The target is a helix-turn-helix type 11 domain-containing protein from Halobacteria.

Target sequence: MTDEAGDRERDNKGQFTEAATDDEILATMRDAEFPAVTARWIADTLEVDRTTIHRRLETLQESGTVKRGKLSPRVVIWWLPEDR

Starting minibinder sequence: AFSFKNSKYRRKMQKLLYKIGRYVVRNDDVENLPPEIQEAVRELDELIKASGDDDDLAAALAASA

Predicted complex (target, then binder):
């Protein structure tokens, strides 16, 4: 079964008023031209609120799925681990 | 597509982010940044501040520290 499932049967180009799924965030990070990204970059790409993206990233970081680096007061970057 | 606003800042921020991210990811190091990377971080910080979104973003990032 390769059918689309779940919560996102809305317009796939339109506005998503709900939080992005973790799979979408991870796919966006994997496909990005940048080795590391900011929450703002992800939020702009997925058209989702930045606070929502940040909260999802924190959860993913707690599970070890993404990494986080705070480099300055306004610069926090996130990236996918490369140890595979 | 978001056609205009902050495109000047966006392109420059993306270039700086790429440079910073490449170093951090390759070296797994956020503590011993070379001067070139430290300058890039400073530049990016100033661009975020100048973009007009920095207060909300900075608060959200600070809360997650």
């Amino acid at each position: 079964m390769t059918d689309e499932a779940g919560d996102r049967e809305r317009d796939n180009k339109g506005q998503f008023t709900e939080a992005a799924t973790d799979d979408e965030i991870l796919a966006t990070m994997r496909d990005a031209e940048f080795p590391a990204v900011t929450a703002r970059w992800i939020a702009d790409t997925l058209e989702v609120d930045r606070t929502t993206i940040h909260r999802r990233l924190e959860t993913l970081q707690e599970s070890g799925t993404v990494k986080r680096g705070k480099l300055s007061p306004r610069v926090v970057i996130w990236w996918l681990p490369e140890d595979r | 597509a978001f056609s205009f606003k902050n495109s000047k800042y966006r392109r420059k921020m993306q270039k700086l982010l790429y440079k910073i991210g490449r170093y951090v990811v390759r070296n797994d190091d956020v503590e011993n940044l070379p001067p070139e990377i430290q300058e890039a971080v400073r530049e990016l910080d100033e661009l975020i501040k100048a973009s007009g979104d920095d207060d909300d973003l900075a608060a959200a990032l600070a809360a997650s520290a």

Every structure and every verdict on binding here comes from computation, not from experiment.

Trial 1 makes the swaps Y18K, D45E and D53T in the starting binder, the first parent. Y18, in helix 1, rests on target F34 and P35. D45, in helix 2, hydrogen-bonds to target S72 and the backbone of R74, and forms a salt bridge with R74. Loop residue D53 grazes target R40. Would this variant be expected to bind better or worse than the parent?

Prediction: Worse. T53 packs against target R40, but K18 loses P35, and E45 keeps the salt bridge while losing the backbone hydrogen bond. The missing aromatic ring and the longer acid may both contribute.

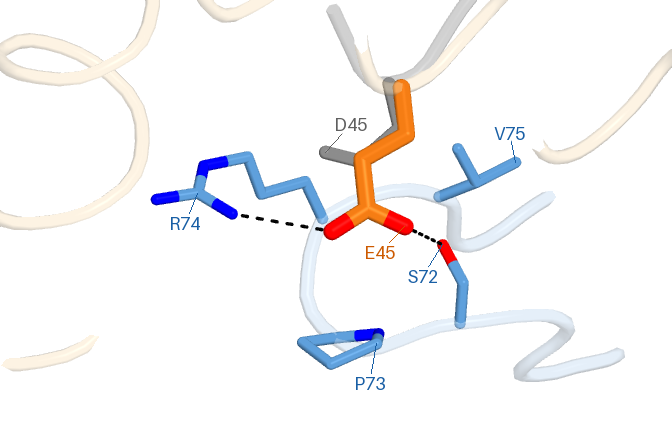
D45E beside target S72, P73, R74 and V75, with the old side chain gray, the new one orange and target residues blue. Throughout, dashed lines are the polar contacts of just the one model drawn; the text follows the consensus of the predictions, so the two can differ.

Trial 2 tries Q14R, L61M and A65Q. Q14, in helix 1, lies against target F34, while L61 in helix 3 and the terminal A65 only brush target H54 and K70, respectively. Does predicted binding rise?

Prediction: Yes, it rises, and this variant becomes the parent. M61 settles against target F34, V37 and W41, R14 stays on F34, and Q65 has no lasting contact. Binder L17 also gains F34, and binder D55 pairs with target R40. Flexible methionine plausibly suits this hydrophobic patch, though no swap is tested alone.

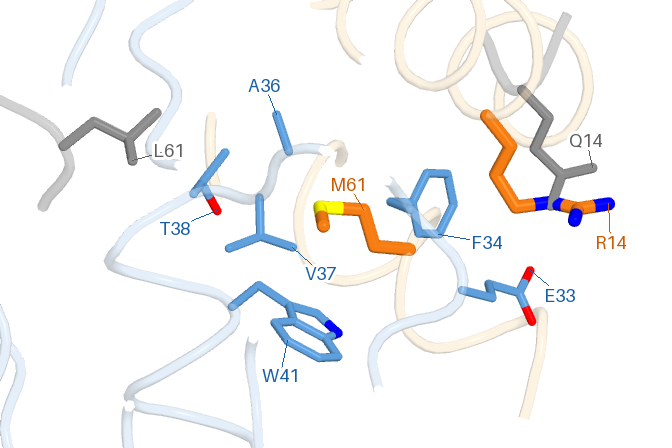
L61M and Q14R near target F34, V37 and W41, with the old binder superimposed on the new pose.

For trial 3, consider Y18N, I48Y and S64R. Y18 covers target F34 and P35, I48 in helix 2 leans on target R74, and S64 in helix 3 has no stable partner. Do the swaps raise, lower or preserve predicted binding?

Prediction: They lower it sharply. N18 hardly reaches target F34 and P35, Y48 lies against R74 and V75, and R64 finds no partner. The binder shifts, breaking its D55 salt bridge to target R40, although D53 forms one instead. A small amide probably cannot replace the broad face of tyrosine.

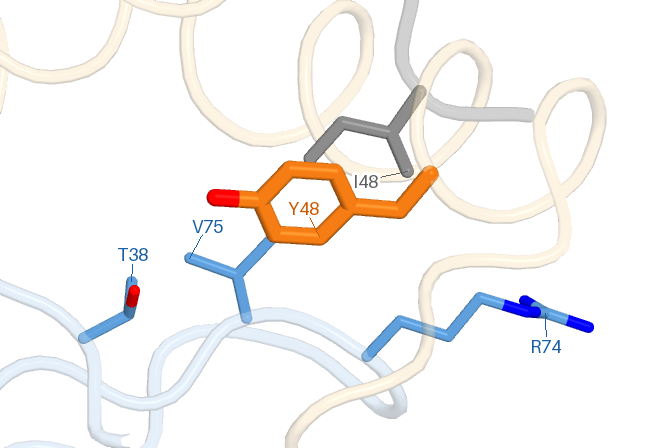
I48Y beside target T38, R74 and V75.

Trial 4 combines Y18Q, R22A and S64R. Y18 sits on target F34 and P35, R22 in the same helix skims P35, and S64 is free of the target. Do these swaps help or hurt modelled binding?

Prediction: They hurt badly. Q18 only grazes target E33, F34 and P35, while A22 and R64 change little locally. Binder L57 and A58 lose target T38 and R40, respectively. Losing the ring at 18 again looks costly, although S64R is also shared with trial 3.

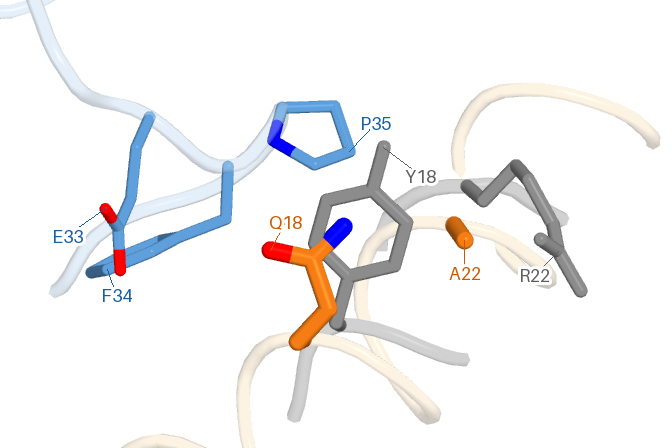
Y18Q and R22A beside target E33, F34 and P35.

Trial 5 introduces L17I, L44V and A58I. L17 in helix 1 contacts target F34, L44 in helix 2 contacts target V75, and A58 in helix 3 nestles against target R40 and W41. Is the variant predicted to strengthen or weaken binding?

Prediction: It weakens binding. V44 keeps target V75, but I17 loosens from F34, and I58 leaves R40 and W41 to brush R50 and T51. The close approach of helix 3 may depend on a small side chain at 58.

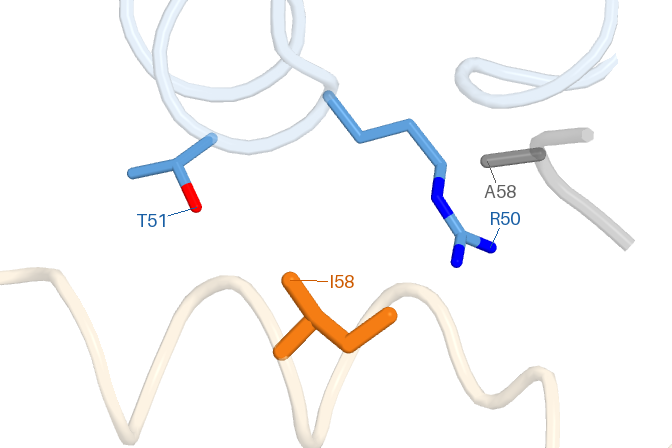
A58I near target R50 and T51, with the old binder superimposed on the new pose.

Trial 6 makes N6T and Y23W in helix 1 and D54P in the loop before helix 3. None of the old residues touches the target consistently. Would the variant be expected to bind better or worse than the parent?

Prediction: Better, so all three swaps carry forward into a new parent. T6 and W23 stay off the target, P54 skims target R40, and binder D28 now packs against target K67. These small changes hardly explain the gain, though proline may stiffen the loop.

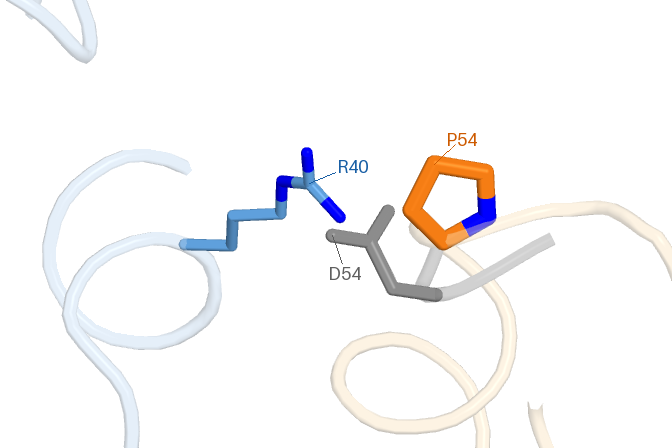
D54P beside target R40.

Trial 7 brings G21T, D28G and E39D. G21 in helix 1 lies just within reach of target P35 and A36, loop residue D28 forms a salt bridge with target K67, and E39 in helix 2 has no regular contact. Does predicted binding rise?

Prediction: No, it falls. T21 packs against target P35, A36 and I77, but G28 gives up K67, and D39 remains unengaged. Binder D45 also loses its hydrogen bond to the target R74 backbone. The lost charge pair, crowding at 21, or both could be responsible.

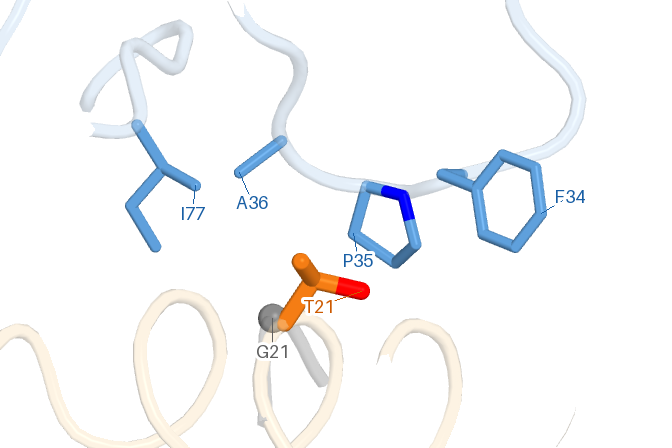
G21T beside target F34, P35, A36 and I77.

For trial 8, consider Y18V, R22F and D45Y. Y18 rests on target F34 and P35, R22 grazes P35, and D45 makes polar bonds to target S72 and R74. Is predicted binding raised, lowered or preserved?

Prediction: It is greatly lowered. The binder cannot be placed reliably, so its new contacts are unknown. Removing both the ring at 18 and the charge at 45 probably undermines separate anchors at once.

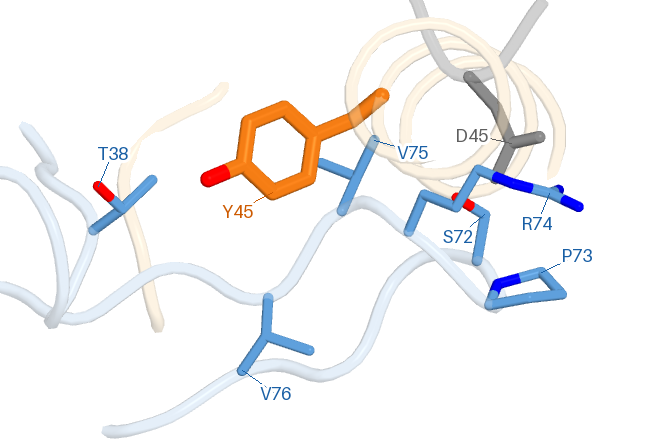
D45Y near target S72, P73, R74 and V75, with the variant superimposed on the earlier design's pose.

Trial 9 tries V24W, I48K and P54A. V24 in helix 1 fits against target I77 and W79, I48 lies on target R74, and P54 brushes target R40. Do the swaps help or hurt modelled binding?

Prediction: They hurt a great deal. W24 adds target L71, K48 adds V75, and A54 meets R74, but the binder moves and its D28 parts from target K67. Tryptophan may be too large here, and lysine brings a positive charge beside an arginine.

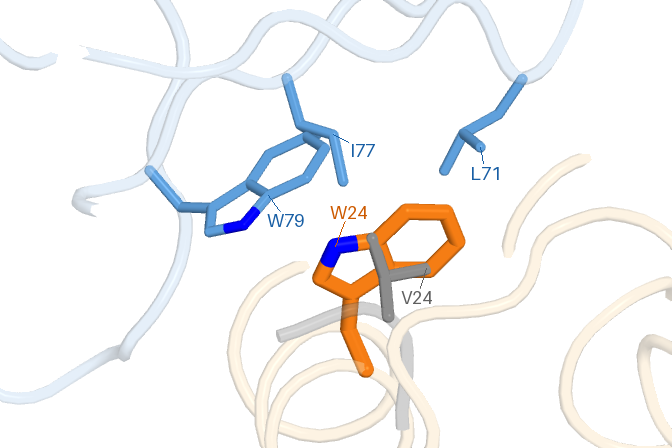
V24W beside target L71, I77 and W79.

Trial 10 combines R26H, I48V and A58D. R26 in helix 1 has no steady partner, I48 contacts target R74, and A58 sits against target R40 and W41. Is binding predicted to strengthen or weaken?

Prediction: It weakens markedly. H26 stays clear and V48 keeps target R74, but D58 loses its partners, and neighboring binder L57 comes off target T38. Even with target R40 available, an acid seems ill suited to the snug site that alanine occupies.

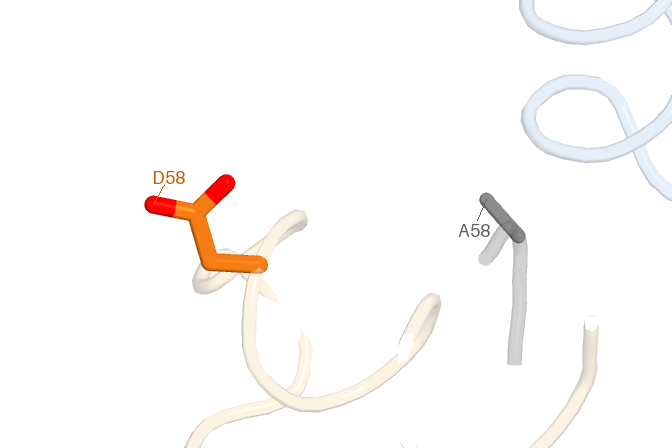
A58D, with the old binder superimposed on the new pose and no target residue near enough to draw.

Trial 11 makes R10A, K12R and S64P. R10 and K12 in helix 1 have no lasting target contacts, and S64 just reaches target E33. Would this variant be expected to bind better or worse than the parent?

Prediction: Neither; it is about the same, and the parent is kept. None of the new residues engages the target, and binder D28 loses its packing on target K67 but keeps the salt bridge. These positions appear peripheral enough to tolerate the swaps.

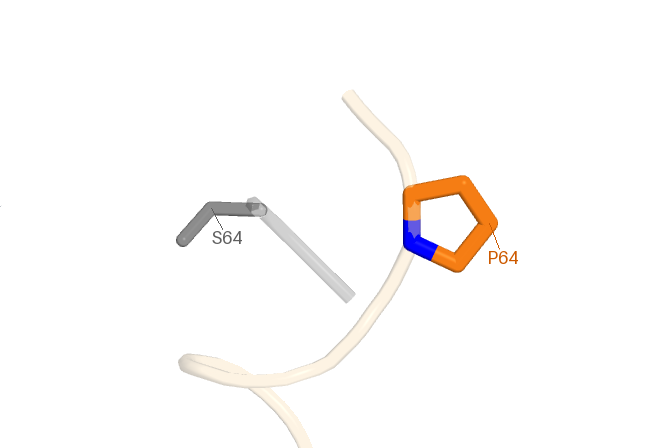
S64P, with the old binder superimposed on the new pose and no target residue within drawing range.

Trial 12 introduces I20V, V24T and V41I. I20 in helix 1 skims target L71 and I77, V24 meets target I77 and W79, and V41 in helix 2 contacts target L71. Does predicted binding rise?

Prediction: No, it drops. T24 and I41 keep the same partners, while V20 no longer reaches target I77. The contacts change too little to settle the cause, but threonine puts a hydroxyl against a hydrophobic surface, which is usually unfavorable.

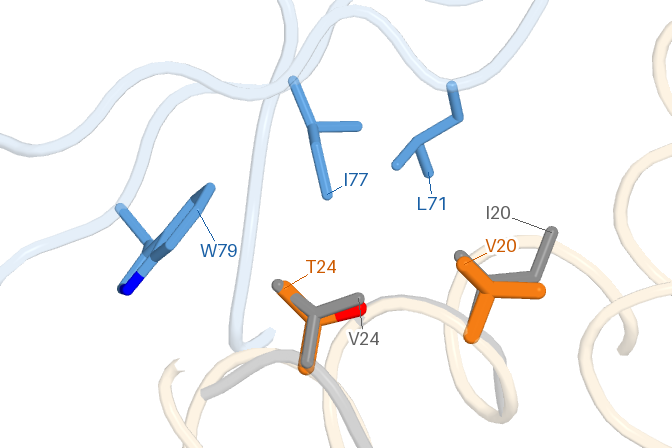
V24T and I20V beside target L71, I77 and W79.

For trial 13, consider D45H, I48D and D55S. D45 bonds to target S72 and R74, I48 packs against R74, and D55 in helix 3 pairs with target R40. Do the swaps raise, lower or preserve predicted binding?

Prediction: They lower it steeply. D48 forms a salt bridge with target R74, but H45 merely grazes S72 and S55 merely grazes R40. Binder L44 also loses target V75. Moving the acid along the helix apparently cannot make up for the lost hydrogen bonds, packing and charge pairing.

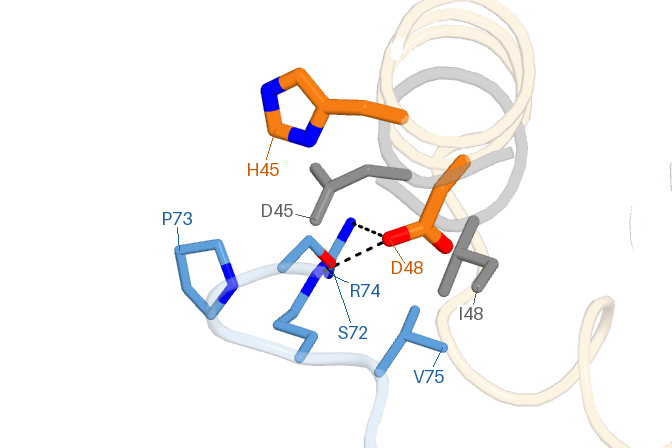
D45H and I48D beside target S72, P73, R74 and V75.

Trial 14 tries R14M, V24F and A62G. R14 lies on target F34, V24 on target I77 and W79, and A62 in helix 3 lightly touches target W41. Do these swaps help or hurt modelled binding?

Prediction: They hurt severely. M14 keeps target F34, F24 adds L71, and G62 loses W41. The binder shifts, pulling its V25 and V30 off target W79. As with tryptophan, a ring at 24 seems to gain local contact at the expense of the overall fit.

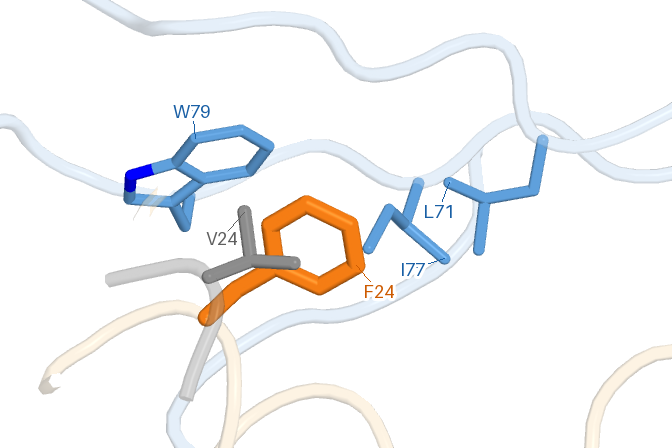
V24F beside target L71, I77 and W79.

Trial 15 brings R26K, L44N and I48Y. R26 has no regular target contact, while L44 and I48 lie against target V75 and R74, respectively. Is the variant predicted to strengthen or weaken binding?

Prediction: It weakens binding drastically, and no dependable bound arrangement emerges. Asparagine removes hydrophobic bulk at 44, and tyrosine changes the shape at 48, so helix 2 may no longer sit properly on the target.

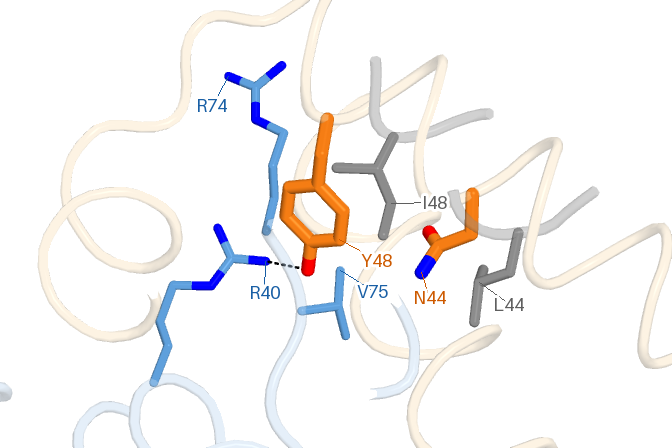
I48Y and L44N near target R40, R74 and V75.

Trial 16 combines L17A, K49Y and L57W. L17 contacts target F34, K49 in helix 2 lies against the like-charged target R74, and L57 in helix 3 rests on target T38. Would the variant be expected to bind better or worse than the parent?

Prediction: Worse. A17 still meets target F34, Y49 packs on R74 without the charge repulsion, and W57 reaches V75 as well as T38. The contacts offer no clear explanation, though alanine supplies much less hydrophobic surface than leucine.

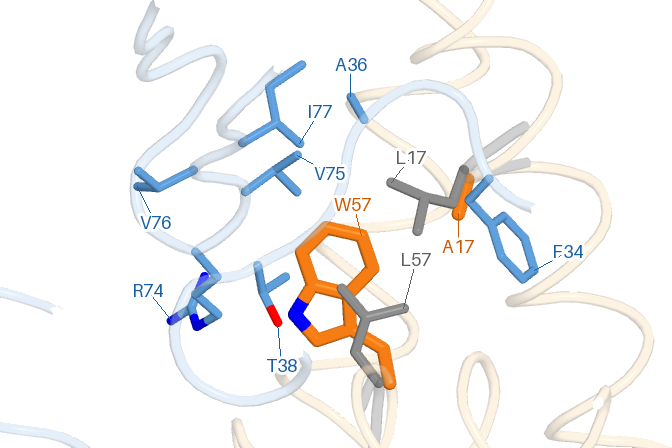
L57W and L17A near target F34, T38 and V75.

Trial 17 makes G21I, M61I and S64K. G21 skims target P35 and A36, M61 lies against target F34, V37 and W41, and S64 brushes target E33. Does predicted binding rise?

Prediction: No, it falls a long way. I61 keeps the same partners and K64 has none. I21 presses on target F34, P35, A36 and I77, while binder Y18 loses P35. As with threonine, added bulk at 21 may disturb a close fit, though branching at 61 could also matter.

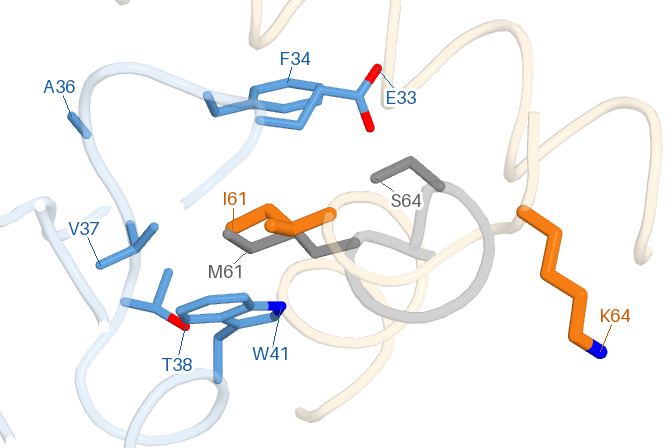
M61I and S64K near target E33, F34, V37 and W41.

For trial 18, consider L17F, I20N and L44V. L17 touches target F34, I20 grazes target L71 and I77, and L44 rests on target V75. Is predicted binding raised, lowered or preserved?

Prediction: It is lowered greatly, and the binder's position on the target is uncertain. A ring at 17, a polar group at 20 and a shorter side chain at 44 could each disturb hydrophobic packing, but their effects cannot be separated.

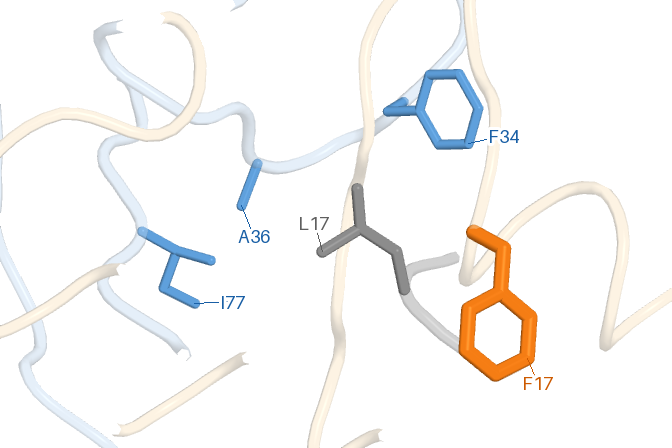
L17F near target F34, A36 and I77, with the variant superimposed on the earlier design's pose.

The best design overall comes from trial 6 and carries N6T, Q14R, Y23W, D54P, L61M and A65Q. It is predicted to bind far better than the starting binder, with a confidently modelled interface.

Final sequence: AFSFKTSKYRRKMRKLLYKIGRWVVRNDDVENLPPEIQEAVRELDELIKASGDPDDLAAAMAASQ

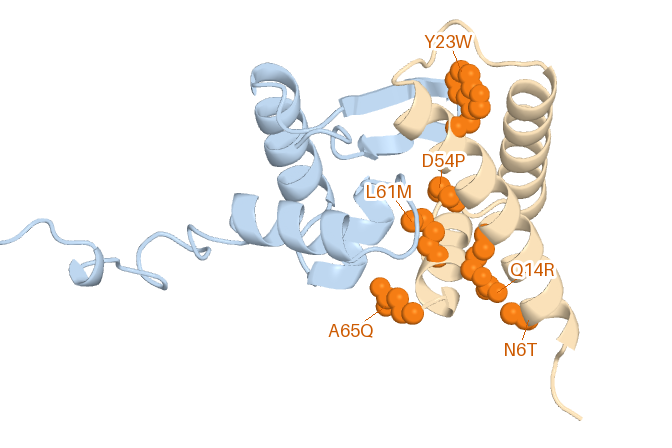
The final complex, with the target pale blue, the binder pale orange and side chains that differ from the start as orange spheres.

The predictions favor a binder that covers the target's hydrophobic patches with closely fitted side chains, although grouped swaps make each preference an inference. Around target F34, P35, V37 and W41, they favor an aromatic ring at binder position 18, leucine at 17 and methionine at 61, with R14 alongside. On target L71, V75, I77 and W79, they favor the aliphatic binder residues V24, V25, V30, V41 and L44. Binder G21 and A58 appear best left small, and L57 rests on target T38.

The favored design also matches the target's positive charges with acids: binder D28 with target K67, D55 with R40, and D45 with R74. Aspartate at 45 adds hydrogen bonds to target S72 and the R74 backbone, while binder I48 packs against R74. The predictions argue against replacing Y18, D45 or I48, adding bulk at 21, 24 or 58, and putting polar groups at 20, 24 or 44. Extra contact at one position often comes with a poorer predicted fit elsewhere.